The target is Adaptin ear-binding coat-associated protein 1.

Target sequence: MATEGEYESVLCVKPDVNVYRIPPRASNRGVRAADWKLDAPDWTGRMRVTARGKVAYVKLEDKISGELFAQAPVEEYPGIAVETVSDSSRYFVLRIQDDGGRSAFIGIGFGDRGDSFDFNVALQDHFKYVDATYYFSSIKLIFELEADPTVPASRI

Starting binder: GRRRRRRRRLRRIALRLGFPTVEVLLEAMEELLEFLEEIEEAMEEEEDDDGDSEERRARRRVRRRLVRRLRSHKRELRELIREVRKMQQ

Computed backbone of the complex, before any changes:
Amino acid sequence: MATEGEYESVLCVKPDVNVYRIPPRASNRGVRAADWKLDAPDWTGRMRVTARGKVAYVKLEDKISGELFAQAPVEEYPGIAVETVSDSSRYFVLRIQDDGGRSAFIGIGFGDRGDSFDFNVALQDHFKYVDATYYFSSIKLIFELEADPTVPASRI
Amino acid sequence: GRRRRRRRRLRRIALRLGFPTVEVLLEAMEELLEFLEEIEEAMEEEEDDDGDSEERRARRRVRRRLVRRLRSHKRELRELIREVRKMQQ
């Protein structure tokens, strides 16, 4: 059977992304990329941002094999799954999840500011669209729920 | 009668959506339509840069799909706006 929203669309592909371990928190202040080992990333590879329905996925993949290193399901942007850092536009905090639903936070970074711009725009555009269409769908639902009970809802 | 019942329905819709009046609901629907138009126009922008064309082609395909869905939503919203305006007269 056809599955609703099951096709993945590619929103963004970047050939180079670095991954950084985030040090344990030492204060209540925001995460700073300056606290990461920026010259010695813990992993490097390709980033693919995809969408299935409303959810976007930031996928970190080996450049050669395509093997998935990690992925982050993203349900809103900005949000906890992809956060900006206070000291740079080229770095983000990513909440990755495994198949069992366990989460961890990592840093990611782009050497090219154009790549970080594209990443940000891809997420912003996707969620602008989702938010607008979800809002409209809510309006449609309320109109239907308040319909004359003697008239069938033929437009849904 | 019947006209009064239809106006009460619209008032209930407005209240359920968090608007104080049908007039404010209509304004919000019109603002949403304008917002959908702005999103559509931004997504219809096309770059003819052929440098990293594979990545740009992928983005264009996603945007075209989203534009088609937006156009369908806009049509439906226009119909609802017309219904609200008709009942206000």

All structures and binding effects described here are inferred by computation rather than observed.

## Candidate 1: R9M

Arg9, in the binder's first helix, rests against target Glu146 and Ala147 and hydrogen-bonds to the backbone of Phe143. Does R9M reduce the binder's hold? No, the predicted hold is about the same. Methionine keeps the packing without the hydrogen bond, so that bond seems dispensable. The starting design remains the current lead.

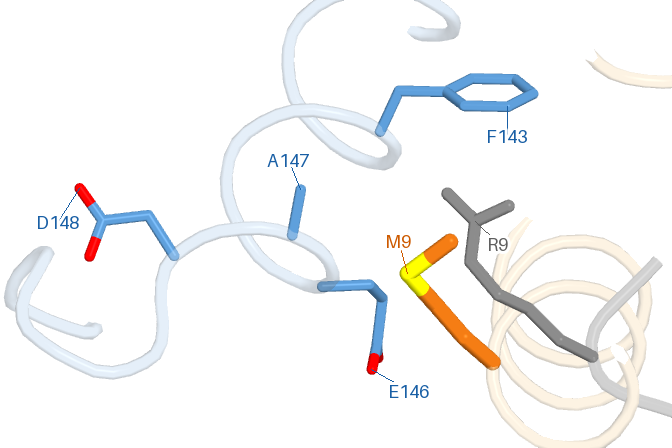
R9M near target Phe143, Glu146 and Ala147, with the old side chain gray, the new one orange and target residues blue, as in all close-ups. These views use one predicted model apiece and draw its polar contacts as dashes; a bond that most other predictions lack is treated as absent in the text.

## Candidate 2: I39L and E46M

Binder Ile39, in the second helix, grazes target Lys128 and Ala132, while loop residue Glu46 has no lasting contact. Is binding diminished with I39L and E46M? No, it is predicted to be greatly enhanced, and this becomes the current lead. Leu39 settles against target Lys128 and Tyr129, and Met46 reaches Asp125, which loses its salt bridge to binder Arg63. Added packing and one less negative charge near Asp125 may both help, but neither mutation can be credited alone.

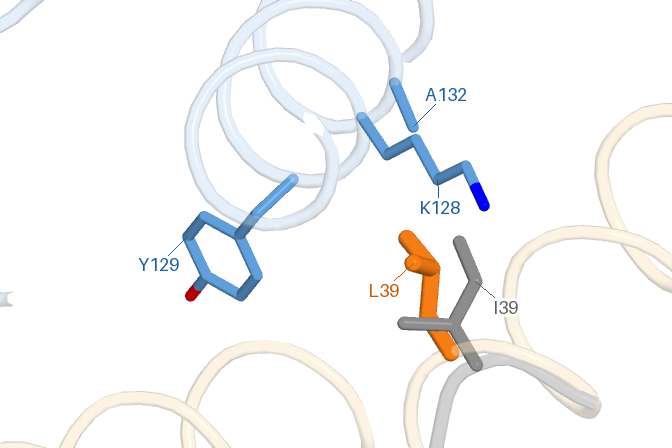
I39L beside target Lys128, Tyr129 and Ala132.

## Candidate 3: R16A and F35A

Binder Arg16, in the first helix, touches target Ile142 and forms a salt bridge with Glu146. Phe35, in the second, lies against target Lys128 and Ala132. Could R16A and F35A tighten the hold? No, the modelled hold stays similar, and neither is kept. Ala16 retains only Ile142, and Ala35 loses contact. A new salt bridge from binder Glu55 to target Arg48 may compensate, or the lost contacts may matter little.

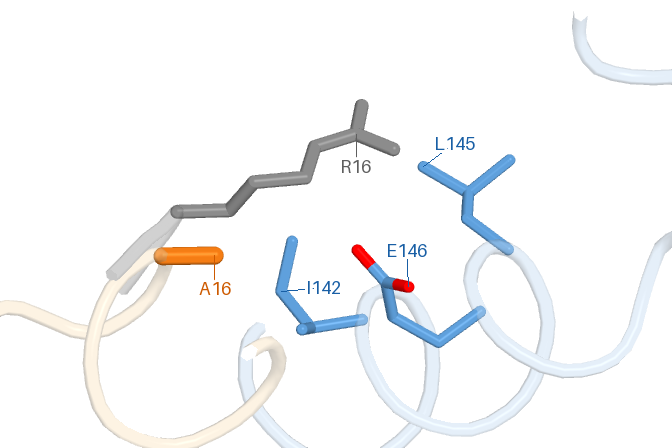
R16A beside target Ile142, Leu145 and Glu146.

## Candidate 4: I13M

Binder Ile13, in the first helix, nestles among target Ile142, Phe143 and Glu146. Would I13M hurt the grip? Yes, it is predicted to weaken binding greatly, and the binder can no longer be placed reliably. Methionine is also hydrophobic, so this spot probably depends on isoleucine's compact, branched shape.

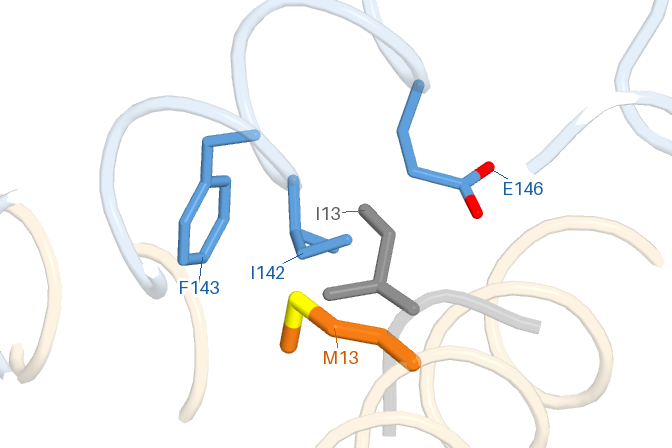
I13M among target Ile142, Phe143 and Glu146.

## Candidate 5: E76W

Binder Glu76, in the third helix, touches target Phe136 and pairs with the charge of Lys140. Does E76W loosen the hold? No, the computed hold is essentially unaffected, and the current lead stays. Tryptophan covers both residues without the salt bridge. Nearby gains and losses may cancel: binder Met29 reaches target Ile139, for example, while Leu77 leaves Phe136.

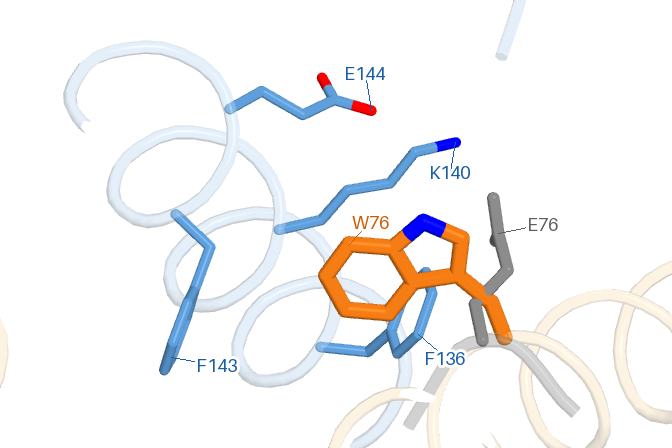
E76W beside target Phe136 and Lys140.

## Candidate 6: L32Y

Binder Leu32, in the second helix, sits against target Ala132, Tyr135 and Phe136. Is binding diminished in the L32Y variant? Yes, sharply in the prediction, which yields no trustworthy arrangement of the complex. A rigid ring with a polar tip is probably too bulky for the space leucine fills.

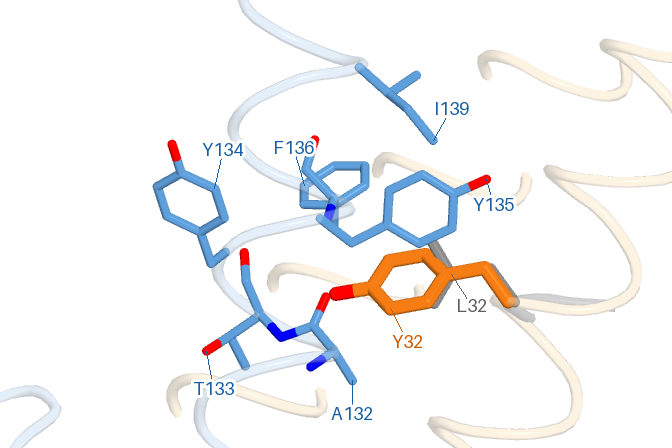
L32Y, overlaid on the earlier design's pose, near target Ala132, Tyr135 and Phe136.

## Candidate 7: H73M

Binder His73, in the third helix, contacts target Thr133 and Phe136. Could H73M give a tighter hold? Yes, a tighter hold is predicted, and this becomes the current lead. Met73 touches the same pair, and a few contacts elsewhere lapse, so the contacts alone do not explain the gain. A flexible, nonpolar chain may simply suit the face of Phe136 better than polar histidine.

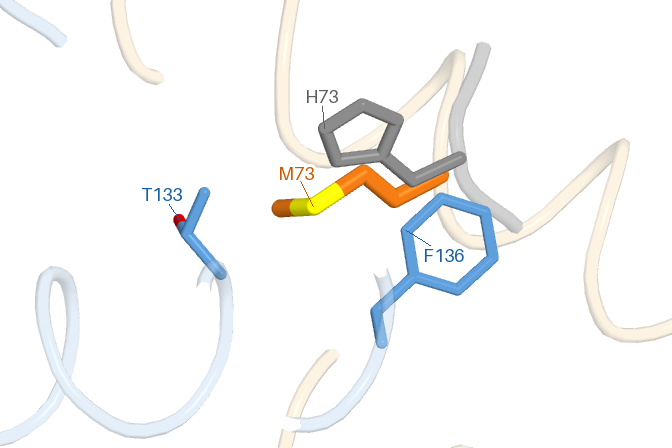
H73M against target Thr133 and Phe136.

## Candidate 8: F19A and M73E

Binder Phe19, in a loop, only brushes target Tyr135, while Met73 lies on Thr133 and Phe136. Would F19A with M73E hurt the grip? Yes, expected binding is much weaker, with no dependable placement. Burying a charge against Phe136 is a plausible cause, but losing Phe19 could also disturb the binder's fold, and the two effects cannot be separated.

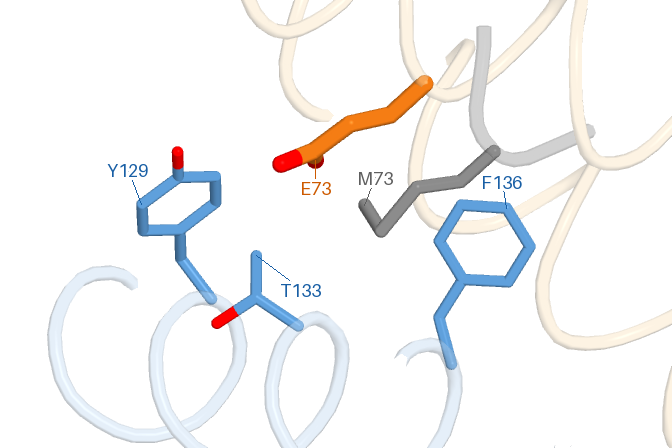
M73E near target Tyr129, Thr133 and Phe136.

## Candidate 9: R69I

Binder Arg69, in the third helix, leans on target Tyr129. Does R69I reduce the hold? Yes, the predicted hold is reduced. Isoleucine hardly reaches the ring, and binder Arg59 loses target Leu11. Arginine's length probably matters more here than added hydrophobicity.

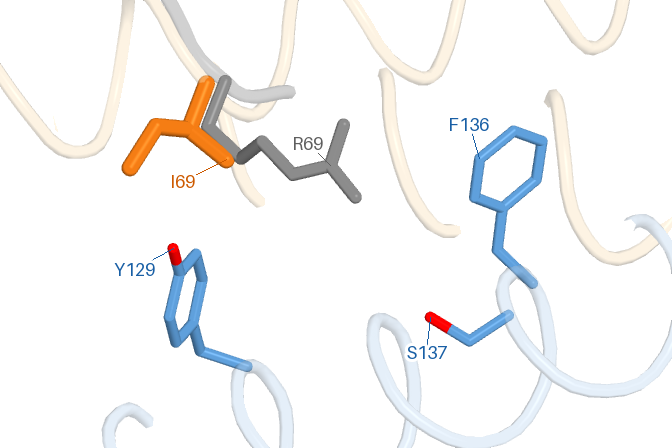
R69I with target Tyr129, Phe136 and Ser137.

## Candidate 10: L70R

The neighboring binder residue, Leu70, also meets target Tyr129. Is binding diminished with L70R? Yes, predicted binding falls steeply, and the binder's position becomes uncertain. Leucine probably occupies a sheltered space that cannot accommodate a long, charged side chain.

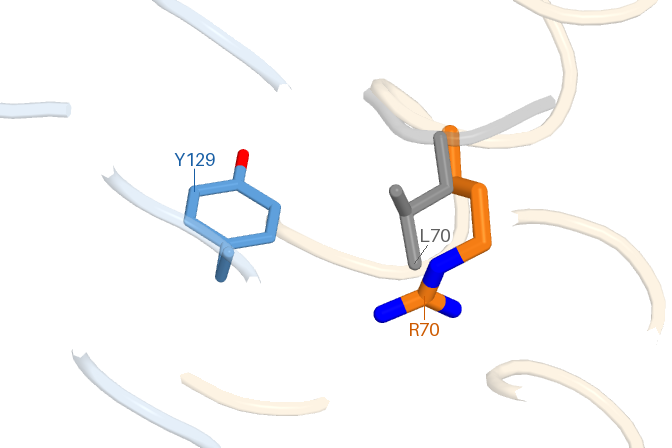
L70R, overlaid on the earlier design's pose, beside target Tyr129.

## Candidate 11: V84E

Binder Val84, late in the third helix, touches target Phe143. Could V84E tighten the hold? No, the modelled hold is far looser. Glutamate scarcely meets the ring and the binder shifts, breaking the contacts of its Arg9 and Ile13 with Phe143 and its Arg12 salt bridge to Glu146. A charge at this hydrophobic patch seems to unseat the first helix too.

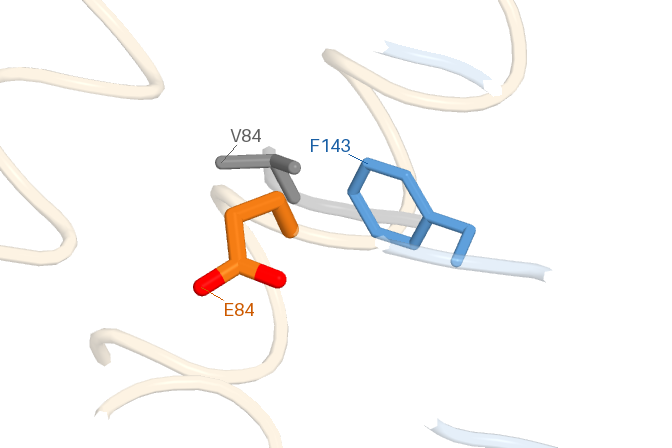
V84E beside target Phe143.

## Candidate 12: L39A and L77I

Binder Leu39 rests on target Lys128 and Tyr129, and Leu77, in the third helix, on Phe136. Would L39A with L77I hurt the grip? Yes, predicted binding weakens greatly. Ala39 loses contact, Ile77 meets target Ile139 instead of Phe136, and binder Asp50 loses its salt bridge to Lys14. Reduced cover on the two aromatic rings is a likely reason, though each mutation's share is unknown.

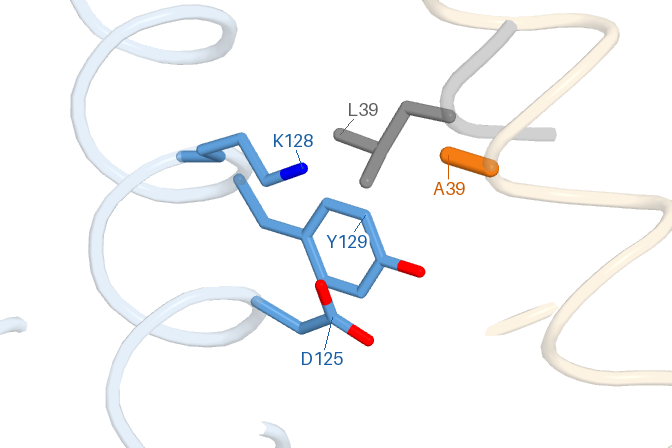
L39A near target Asp125, Lys128 and Tyr129.

## Candidate 13: E55Y

Binder Glu55, in the third helix, forms a salt bridge with Arg46 on a target strand. Does E55Y loosen the hold? Yes, the computed hold is weaker. Tyrosine touches target Val13 instead, while the binder's Asp50 parts from Lys14 and its Met43 from Tyr129. The new packing apparently cannot repay those losses.

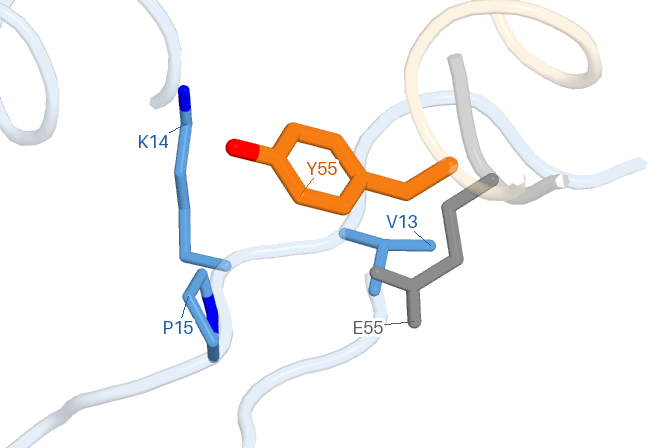
E55Y near target Val13, Lys14 and Pro15, with the old binder overlaid on the new pose.

## Candidate 14: D50F

Binder Asp50, in a loop, pairs with target Lys14 but also lies near the like charge of Asp118. Is binding diminished with D50F? Yes, it is predicted to decline. Phenylalanine meets target Val13, and binder Arg59 loses Leu11. The salt bridge seems worth more than the added packing and relief from repulsion.

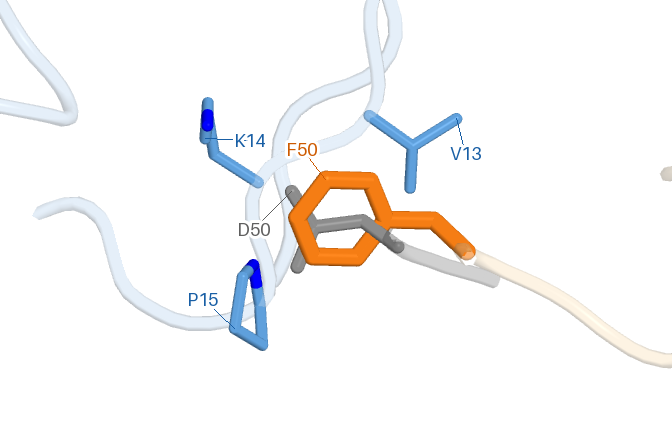
D50F beside target Val13, Lys14 and Pro15.

## Candidate 15: R5F and A28Y

Binder Arg5, in the first helix, has no persistent target contact, and Ala28, in the second, skims Tyr135. Could R5F and A28Y give a tighter hold? No, a looser one is expected. Phe5 stays clear of the target, Tyr28 reaches Ile139, and binder Arg59 loses target Leu11. These contacts offer no clear explanation, nor show which mutation is responsible.

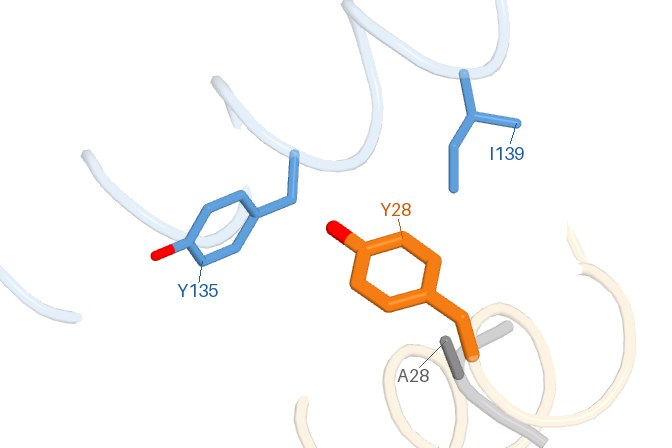
A28Y near target Tyr135 and Ile139.

## Candidate 16: L66R

Binder Leu66, in the third helix, lies against target Tyr129. Would L66R hurt the grip? No, it is predicted to improve it, and this becomes the current lead. Arginine keeps the ring contact and adds a hydrogen bond to target His126, while binder Met43 gains Asp125 and Arg59 gains Cys12. Unlike position 70, this site apparently offers a polar partner for arginine's tip.

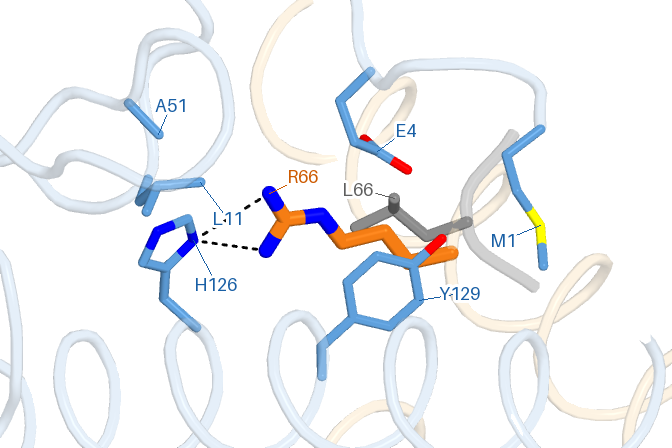
L66R with target His126 and Tyr129, and nearby Glu4 and Leu11.

## Candidate 17: M43F

Binder Met43, in the second helix, touches target Asp125 and Tyr129. Does M43F reduce the hold? No, the predicted hold changes little, and the current lead stays. Phenylalanine keeps both contacts, though binder Met46 loses target Ala122. Either large hydrophobic side chain seems to fit.

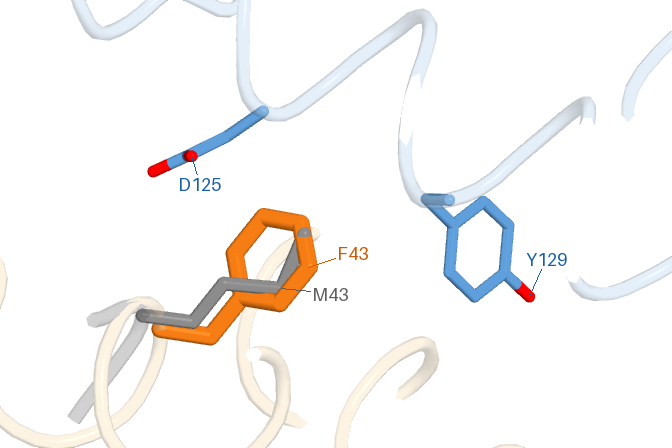
M43F against target Asp125 and Tyr129.

## The final design

Candidate 16 is the best overall, carrying I39L, E46M, L66R and H73M. It is predicted to bind far better than the start, with a confidently modelled interface.

Final binder: GRRRRRRRRLRRIALRLGFPTVEVLLEAMEELLEFLEELEEAMEEMEDDDGDSEERRARRRVRRRRVRRLRSMKRELRELIREVRKMQQ

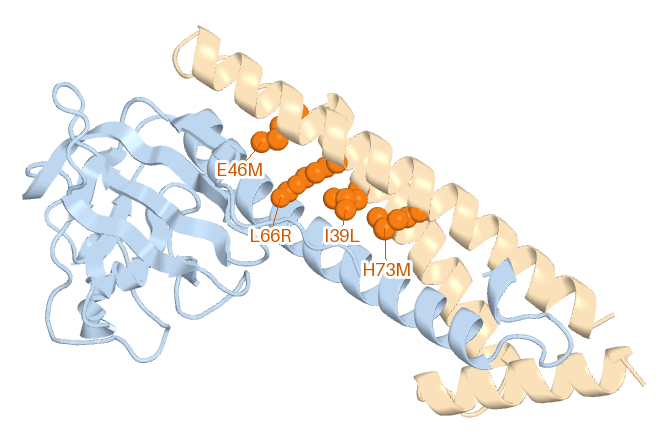
The whole final complex, with the target pale blue, the binder pale orange and side chains that differ from the start as orange spheres.

The predictions favor close-fitting nonpolar side chains along the target's helical surface at Tyr129, Phe136, Ile142 and Phe143. On the binder, that means isoleucine at 13, leucine at 32 and 70, methionine at 73 and valine at 84. Leucines at 39 and 77 and methionine at 46 also belong to the favored design, though their positions were changed only in paired mutations.

Around that core, the predictions favor long arginines at binder positions 66 and 69, both beside target Tyr129, with Arg66 also reaching His126. They also favor acidic residues at 50 and 55, facing target Lys14 and Arg46. Binder positions 9, 43 and 76 appear more forgiving, as do 16 and 35 when changed together.

The changes to avoid, by these predictions, are charges at binder positions 70, 84 and probably 73, a longer or bulkier side chain at 13 or 32, and aromatic rings in place of the acidic residues at 50 and 55.